# Designing a minibinder against YtxJ

The target is the bacillithiol system redox-active protein YtxJ from Saprospirales.

Target sequence: MAIQWKPLENLDQIEQIKLRSREIPVLIYKHSNRCHICSITQFRLEDDWAFGANELEAYYLDVIAHRPVSLEVANTFQVHHESPQVLLIMDGECVYDASHLDIQFQELKEEYLAARA

Starting binder: NVMARIWAVFEFLTKMSKMIKKMYKESKNPEEKERLKALLYEQDELFEELDEIMGNDDEDENEEKLEEVKEEIFGNEDMREMMIIFFREIAKR

Predicted starting complex, target first:
Amino acid sequence: MAIQWKPLENLDQIEQIKLRSREIPVLIYKHSNRCHICSITQFRLEDDWAFGANELEAYYLDVIAHRPVSLEVANTFQVHHESPQVLLIMDGECVYDASHLDIQFQELKEEYLAARA
Amino acid sequence: NVMARIWAVFEFLTKMSKMIKKMYKESKNPEEKERLKALLYEQDELFEELDEIMGNDDEDENEEKLEEVKEEIFGNEDMREMMIIFFREIAKR
Repeated sequence: MAIQWKPLENLDQIEQIKLRSREIPVLIYKHSNRCHICSITQFRLEDDWAFGANELEAYYLDVIAHRPVSLEVANTFQVHHESPQVLLIMDGECVYDASHLDIQFQELKEEYLAARA
Repeated sequence: NVMARIWAVFEFLTKMSKMIKKMYKESKNPEEKERLKALLYEQDELFEELDEIMGNDDEDENEEKLEEVKEEIFGNEDMREMMIIFFREIAKR
């Protein structure tokens, strides 16, 4: 399945994401265009992606272009900011995060399934 | 080669960051949490330095920069403490 990125560009979207995560799990992916590892990470994540759009909603956050939004995500979900980074949001809370070389689709899927059990 | 060693250091710091974040979440000591948060910021700088080396094509310069990063890691008392904890966890495997 090809991932369908939704842009995360505005502060008010963070509260919308919290509310949405009570219905469908939400993924926030933090990406920096200045980061060589980020390009590798995005490629691997997209190449391995197997969630349908109704299983998980994926947001793409450009941390260079939208630094205030990036900082508020870290504050709201109490996860130290890193790039690249993924945050899995369920019921308004971050239930799993991974950064740098730890970002792997298989682990994300395992954590997704574990959190829904 | 130097790129393989950069990757290995990057992988090491990735595992260290994960451990420090977990310790931060579990700690109930405000002074410990502040110290762990400061370590995470120091690690952020190290990740940026390594990423810059990965984008640079001067191998001799990259060799020197990588050694400087390693000296920052080993010269930091808090990082050495985290390394001891990390390697104890690996030794259990």

All structures and binding outcomes here are computed by a model, and experiments might show something different.

## The target's H100 loop and H36 helix

Q: Binder T14 rests against the target's H100, L101 and D102, while binder K21 forms salt bridges with target E82 and D97 and hydrogen-bonds to S99. What does T14H/K21N do?

A: The variant is a much poorer predicted binder, and the starting design remains the incumbent. The model cannot place it reliably on the target. Histidine may crowd the loop, and asparagine lacks lysine's charge and reach, but their effects cannot be separated here.

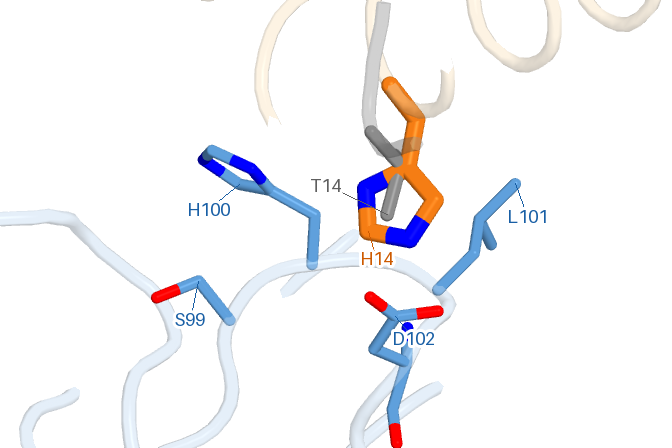
T14H is shown beside target S99, H100, L101 and D102, with the old side chain gray, the new one orange and target residues blue. The close-ups each come from a single predicted structure, whose polar contacts are dashed; the description keeps to bonds found in a majority of the models.

Q: On the binder's second helix, D51 touches target C35 and hydrogen-bonds to H36 and the backbone of H36 and I37. Its neighbour M54 leans on target I37. How does D51G/M54Q fare?

A: It is predicted to bind more weakly and is set aside. No dependable pose emerges. Glycine has no side chain to accept hydrogen bonds and tends to loosen helices, while glutamine is a more polar partner for I37, so either could contribute.

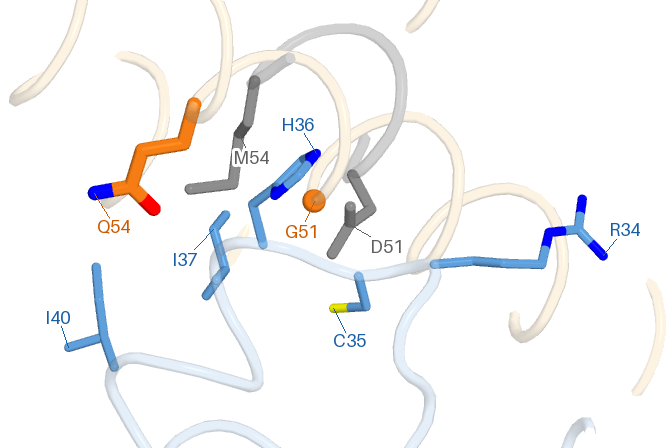
D51G/M54Q is shown with target R34, C35, H36, I37 and I40.

Q: Binder S17 hydrogen-bonds to target E82, and binder Y41 lies against target H80. What happens with S17G/Y41V?

A: Predicted binding is about the same, and the incumbent stays. Neither new residue keeps a steady contact, but binder K37 gains a hydrogen bond to H80. The original contacts may be minor, or the new bond may offset their loss.

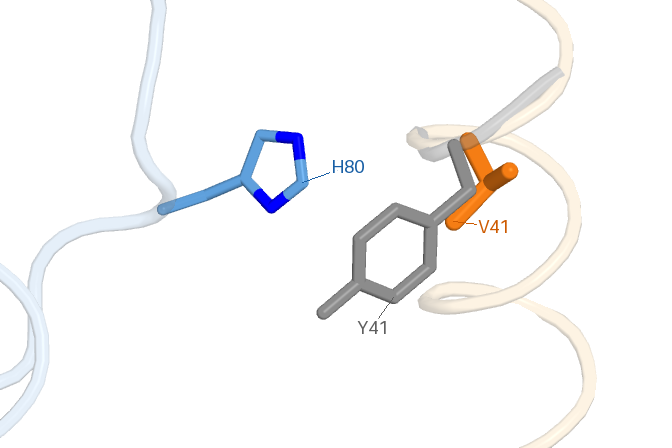
Y41V is shown next to target H80.

Q: Binder F10 nestles against the target's I37, H100 and L101. What comes of F10Y?

A: This is a better predicted binder and becomes the incumbent. Y10 keeps those contacts and adds a hydrogen bond to H100. The likely advantage is that tyrosine preserves the ring while offering a hydroxyl where a polar partner is available.

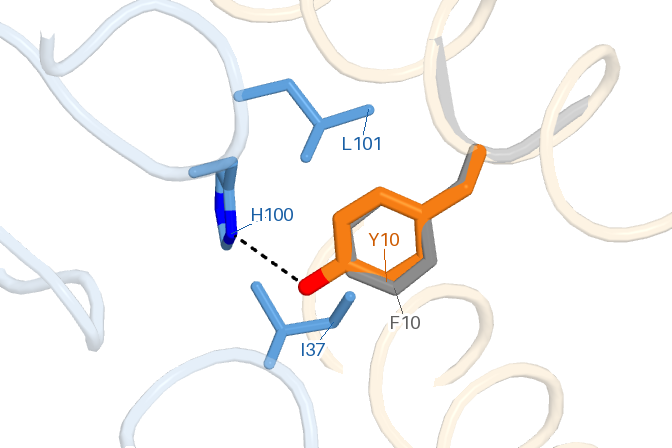
F10Y is shown among target I37, H100 and L101.

## Charged residues and nonpolar contacts along both helices

Q: Binder D44 hydrogen-bonds to target H80 but also sits near the like charge of target E82. What is the effect of D44S?

A: The variant is predicted to bind more weakly, so D44 stays. Serine makes no lasting contact with the target. The bond to H80 appears to be worth more than any relief from repulsion.

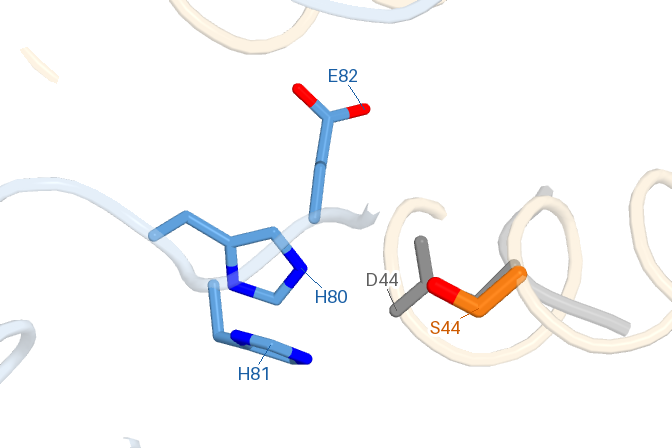
D44S is shown near target H80, H81 and E82.

Q: In the incumbent, binder K18 forms a salt bridge with target E107. How does K18E compare?

A: It is a far poorer predicted binder and is discarded. Its position on the target becomes uncertain. Reversing the charge probably turns attraction into repulsion, in a region that also holds the target's acidic D102.

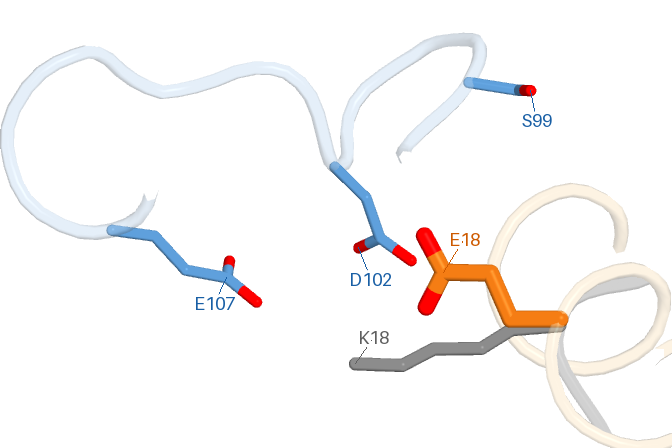
K18E, laid onto the earlier design's pose, is shown with target S99, D102 and E107.

Q: Binder D51 hydrogen-bonds to the target's H36 and I37, and binder M54 touches I37. What does D51A/M54E do?

A: Predicted binding is much weaker, and the incumbent holds. A51 touches only C35. E54 contacts H36 and I37 and takes over the bonds to their backbone, while binder E48 gains a salt bridge with target R34. These replacements seem not to match the original arrangement, perhaps because the bond to the H36 side chain is gone and a charge now sits beside nonpolar I37.

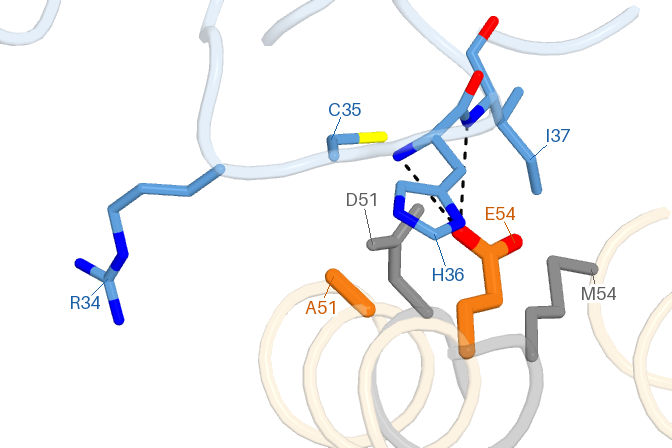
D51A/M54E is shown with target R34, C35, H36 and I37.

Q: Binder Y10 contacts target I37, H100 and L101, and binder L40 rests on target H80. What follows from Y10A/L40F?

A: The pair makes a much poorer predicted binder and is dropped. The model settles on no trustworthy arrangement. Alanine removes both the ring and the hydroxyl at position 10, a plausible cause, though phenylalanine may also fit badly beside H80.

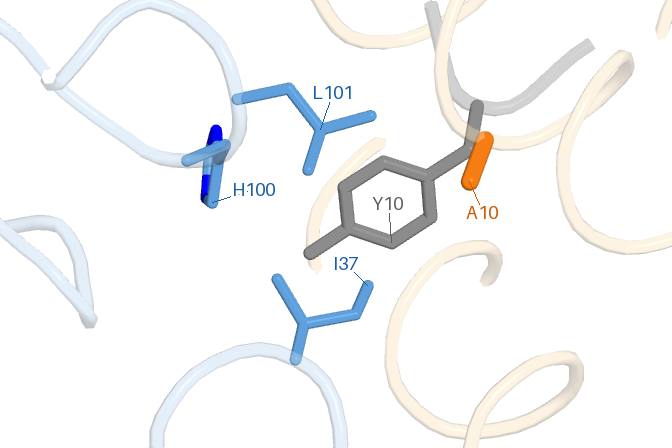
Y10A is shown with target I37, H100 and L101.

Q: Binder W7 covers the target's I37, I40 and L101, and binder Y41 lies against target H80. How does W7M/Y41D perform?

A: It is predicted to bind more tightly, and both substitutions join the incumbent. M7 keeps I37 and L101 but leaves I40, and D41 only grazes H80, which binder K21 and K37 now touch. Losing the bulky rings may let the helices settle differently, but neither substitution can take the credit alone.

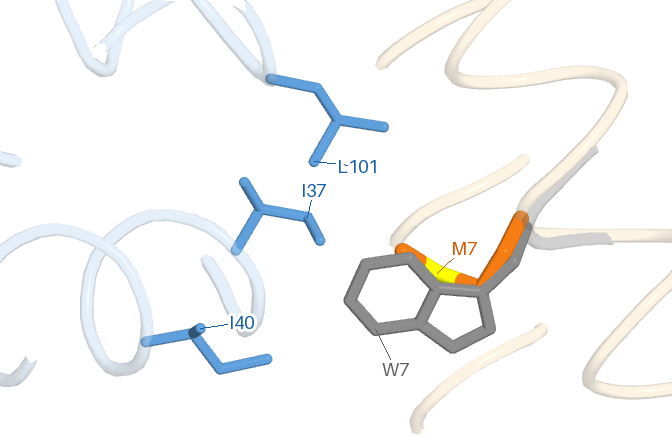
W7M is shown beside target I37, I40 and L101.

## The face spanning target H80, E82 and H100

Q: Binder F47, on the second helix, presses against target H100. What does F47L change?

A: The variant is predicted to bind far more weakly, so F47 is retained. Leucine still touches H100, and the contacts alone do not explain the drop. A flat aromatic ring may fit against histidine, or support the binder's neighbouring side chains, in a way leucine cannot.

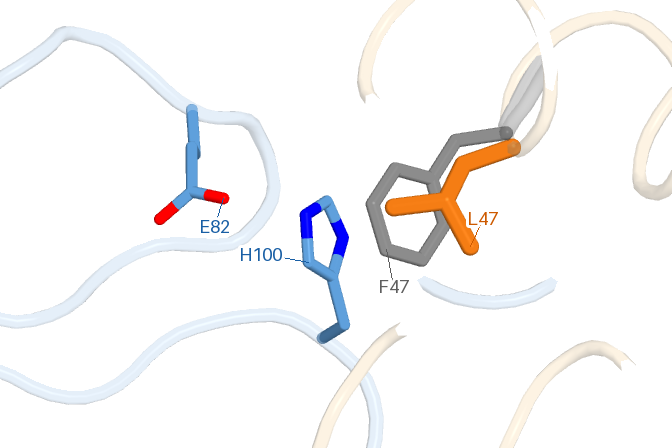
F47L is shown with target E82 and H100.

Q: Binder K21 now touches target H80, bridges to E82 and D97, and hydrogen-bonds to S99. What does K21N do by itself?

A: A poorer predicted binder results, and K21 stays. N21 manages only a hydrogen bond to E82, while binder K25 picks up a salt bridge with D97. A short, neutral side chain apparently cannot serve this acidic cluster as lysine does, even with a neighbour's help.

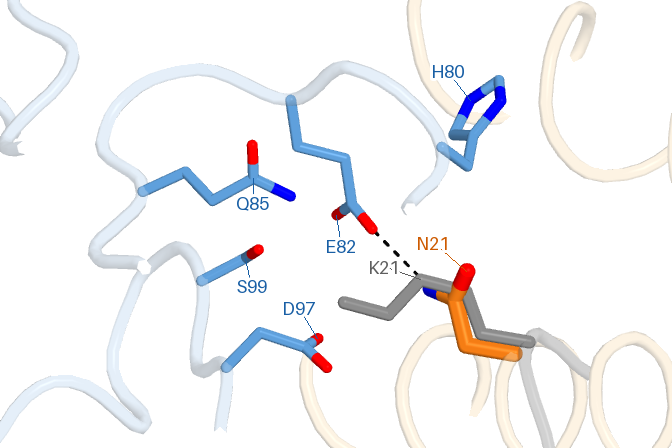
K21N is shown with target H80, E82, Q85, D97 and S99.

Q: Binder E11 lies against target L101, and binder L40 against target H80. How does E11A/L40H turn out?

A: It is predicted to bind more weakly and is not kept. A11 hardly reaches L101, H40 shifts to a hydrogen bond with target E82, and binder Y24 comes to rest on H80. Meanwhile binder K15 loses its salt bridge with D102, K21 its bond to S99, and D44 its bond to H80. The rearrangement seems to cost more than it returns.

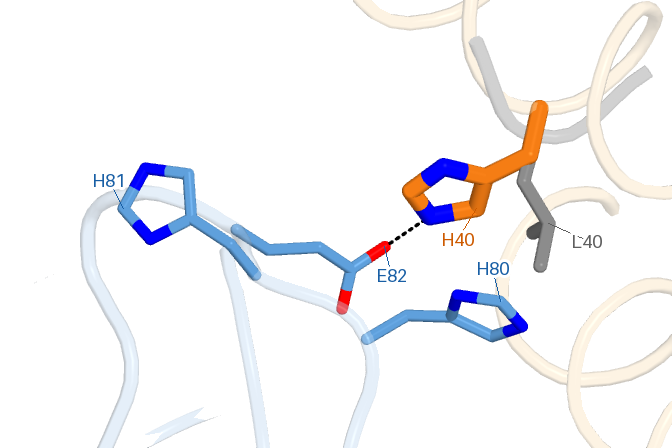
L40H is shown beside target H80, H81 and E82.

Q: Binder K21 reaches target E82, D97 and S99, and shares target H80 with binder L40. What about K21Y/L40Y?

A: This variant is a far poorer predicted binder, leaving the incumbent in place. No reliable complex is obtained. The lysine's salt bridges are no longer possible, and the added rings may crowd each other near H80.

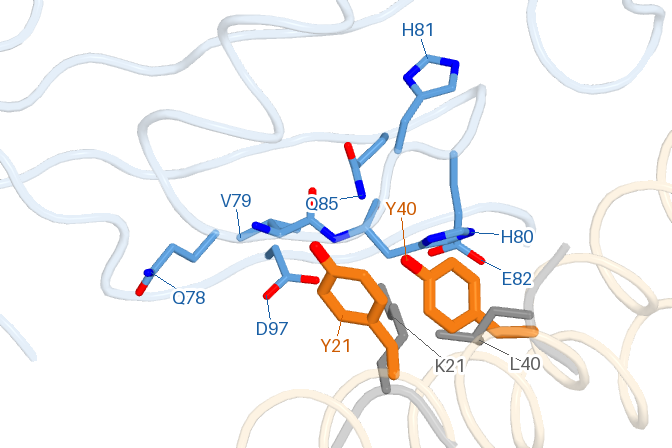
K21Y/L40Y, laid onto the earlier design's pose, is shown with target Q78, V79, H80, H81, E82, Q85 and D97.

Q: Binder L40 and F47 rest on the target's H80 and H100, respectively. What is the result of L40M/F47V?

A: Predicted binding weakens sharply, and the variant is dropped. M40 still meets H80, but V47 only brushes H100. Binder Y10 loses its bond to H100 and binder T14 leaves L101 and D102, although binder K18 gains a salt bridge with D102. Together with F47L, this suggests that the ring helps seat the binder against the loop, though M40 may share the blame.

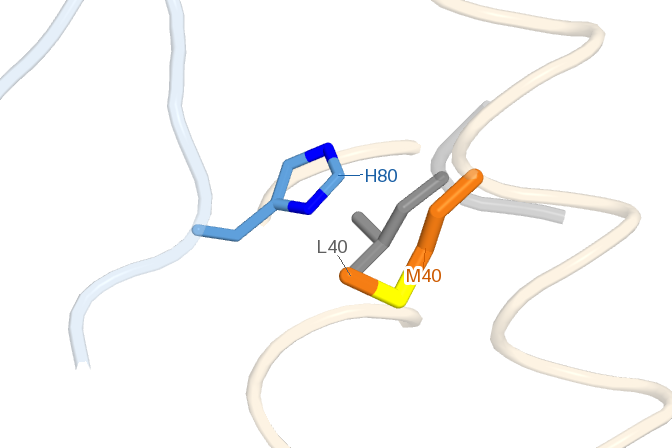
L40M is shown next to target H80.

Q: Binder F47 contacts target H100, and binder D51 hydrogen-bonds to target H36 and I37. How does F47S/D51Y fare?

A: It is predicted to bind much more weakly, so the incumbent continues. The model finds no convincing placement. Serine gives up the ring, and tyrosine is probably too large and lacks the charge to take over aspartate's bonds to the target backbone.

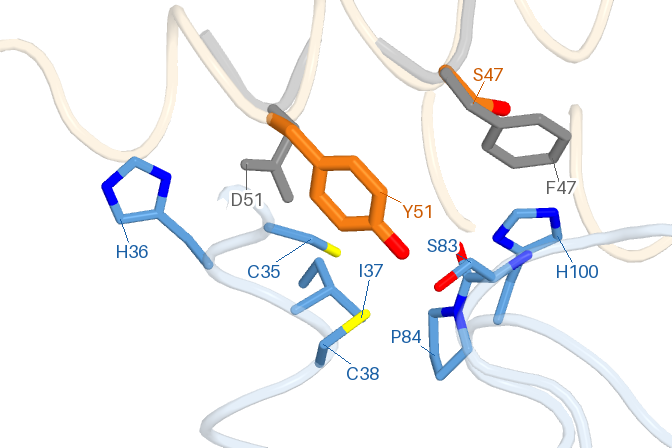
F47S/D51Y, laid onto the earlier design's pose, is shown with target C35, H36, I37, C38, S83, P84 and H100.

## The rim, the H80 contact and the binder's outer surface

Q: Binder E11 touches target L101, while binder L39 has no steady target contact. What does E11A/L39V do?

A: The variant is a better predicted binder and takes over as the incumbent, with both substitutions. A11 just skims L101 and V39 stays clear of the target, so no new contact explains the gain. Removing a negative charge near L101 and the acidic D102 might help, as might altered packing within the binder. Since E11A appears in both, this result also makes L40H the likelier liability in E11A/L40H.

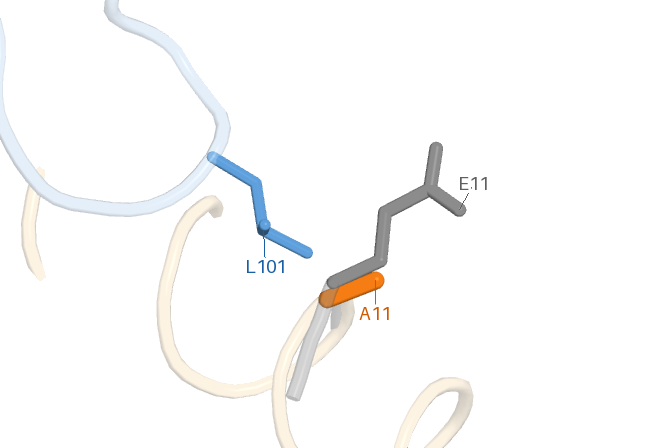
E11A is shown beside target L101.

Q: Binder K25, a turn beyond K21, makes no regular contact with the target in the incumbent. What happens with K25R?

A: Predicted binding is essentially unchanged, and K25 stays. Arginine comes only fleetingly within reach of target D97. It keeps the same charge, and so marginal a contact probably adds little.

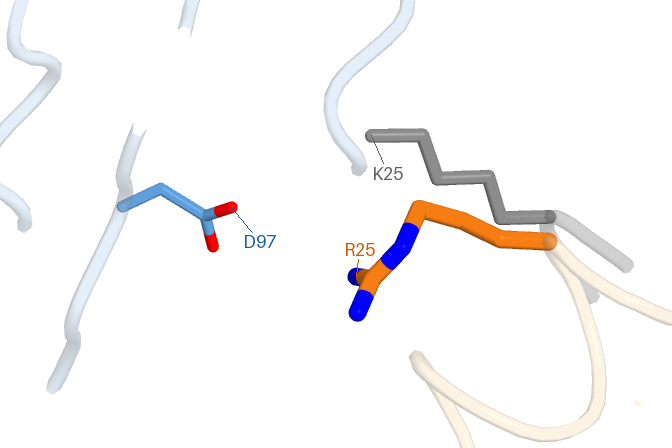
K25R is shown near target D97.

Q: Binder L40 sits against target H80. What is the effect of L40T alone?

A: It makes a much poorer predicted binder, and leucine is kept. T40 still touches H80, but binder K37 no longer does, and binder K21 loses its bond to target S99. Leucine's size and shape may position these neighbours, and threonine is also less suited to a helix.

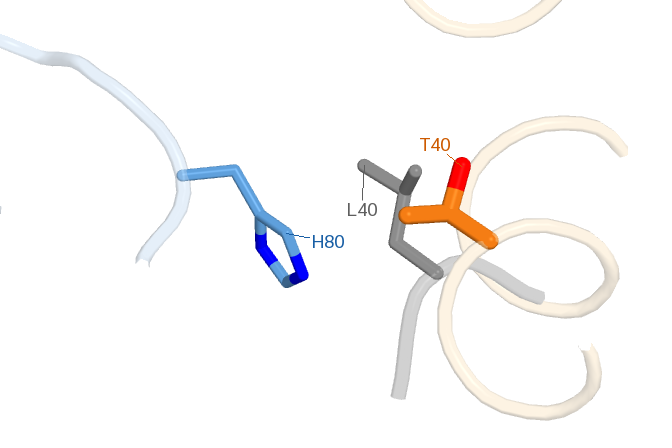
L40T is shown against target H80.

Q: Binder I84, on the fourth helix, has no steady contact with the target. How does I84K compare?

A: It is predicted to bind about as well, and the incumbent stands. Lysine makes no steady contact either, as expected for a position away from the interface.

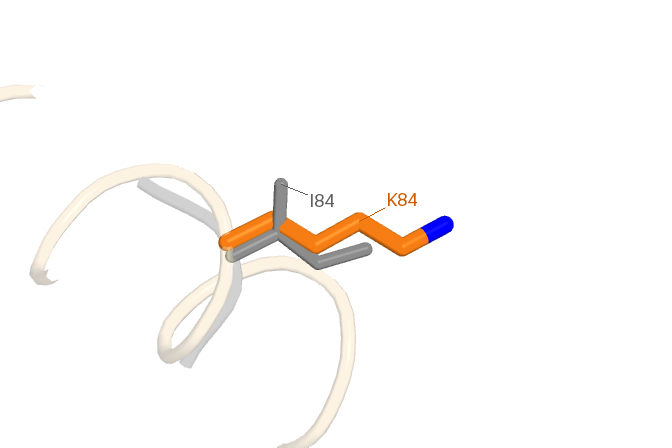
I84K is shown with no target residue close enough to be drawn.

## What this target wants from a binder

The best design overall carries W7M/F10Y/E11A/L39V/Y41D. It is a far better predicted binder than the start, and its interface is modelled with confidence.

Final binder: NVMARIMAVYAFLTKMSKMIKKMYKESKNPEEKERLKAVLDEQDELFEELDEIMGNDDEDENEEKLEEVKEEIFGNEDMREMMIIFFREIAKR

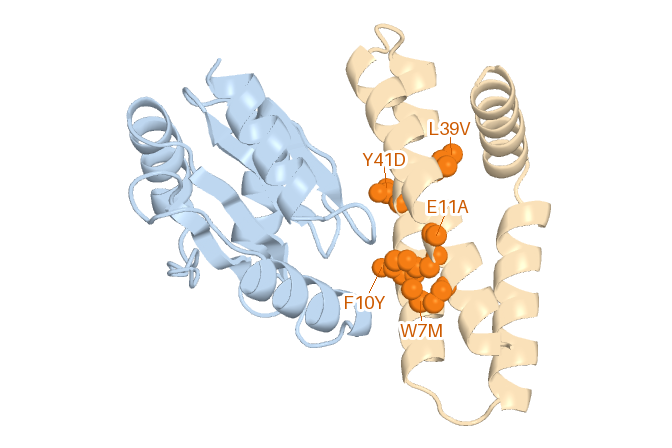
The final complex is shown with the target pale blue, the binder pale orange and side chains that differ from the start as orange spheres.

Around the target's I37, H100 and L101, the predictions favor aromatic rings at binder positions 10 and 47. Tyrosine at 10 adds a hydrogen bond to H100, and even leucine is a poor replacement for F47. Binder M7 and T14 complete this patch, and position 7 does not need a large ring.

Facing the target's acidic residues, the predictions favor lysine at binder position 21, which reaches E82, D97 and S99, while binder K15 pairs with D102. At target H80 they favor binder L40 and D44. At target H36 and I37 they favor keeping binder D51 and M54, although D51 is only ever changed alongside another residue.

The changes to avoid, on these predictions, are a negative charge at binder position 18, loss of the charge at 21, loss of the rings at 10 or 47, and replacement of L40 or D44. Binder positions 17, 25, 41 and 84 appear more tolerant. New contacts elsewhere seldom make up for disturbing the central ones.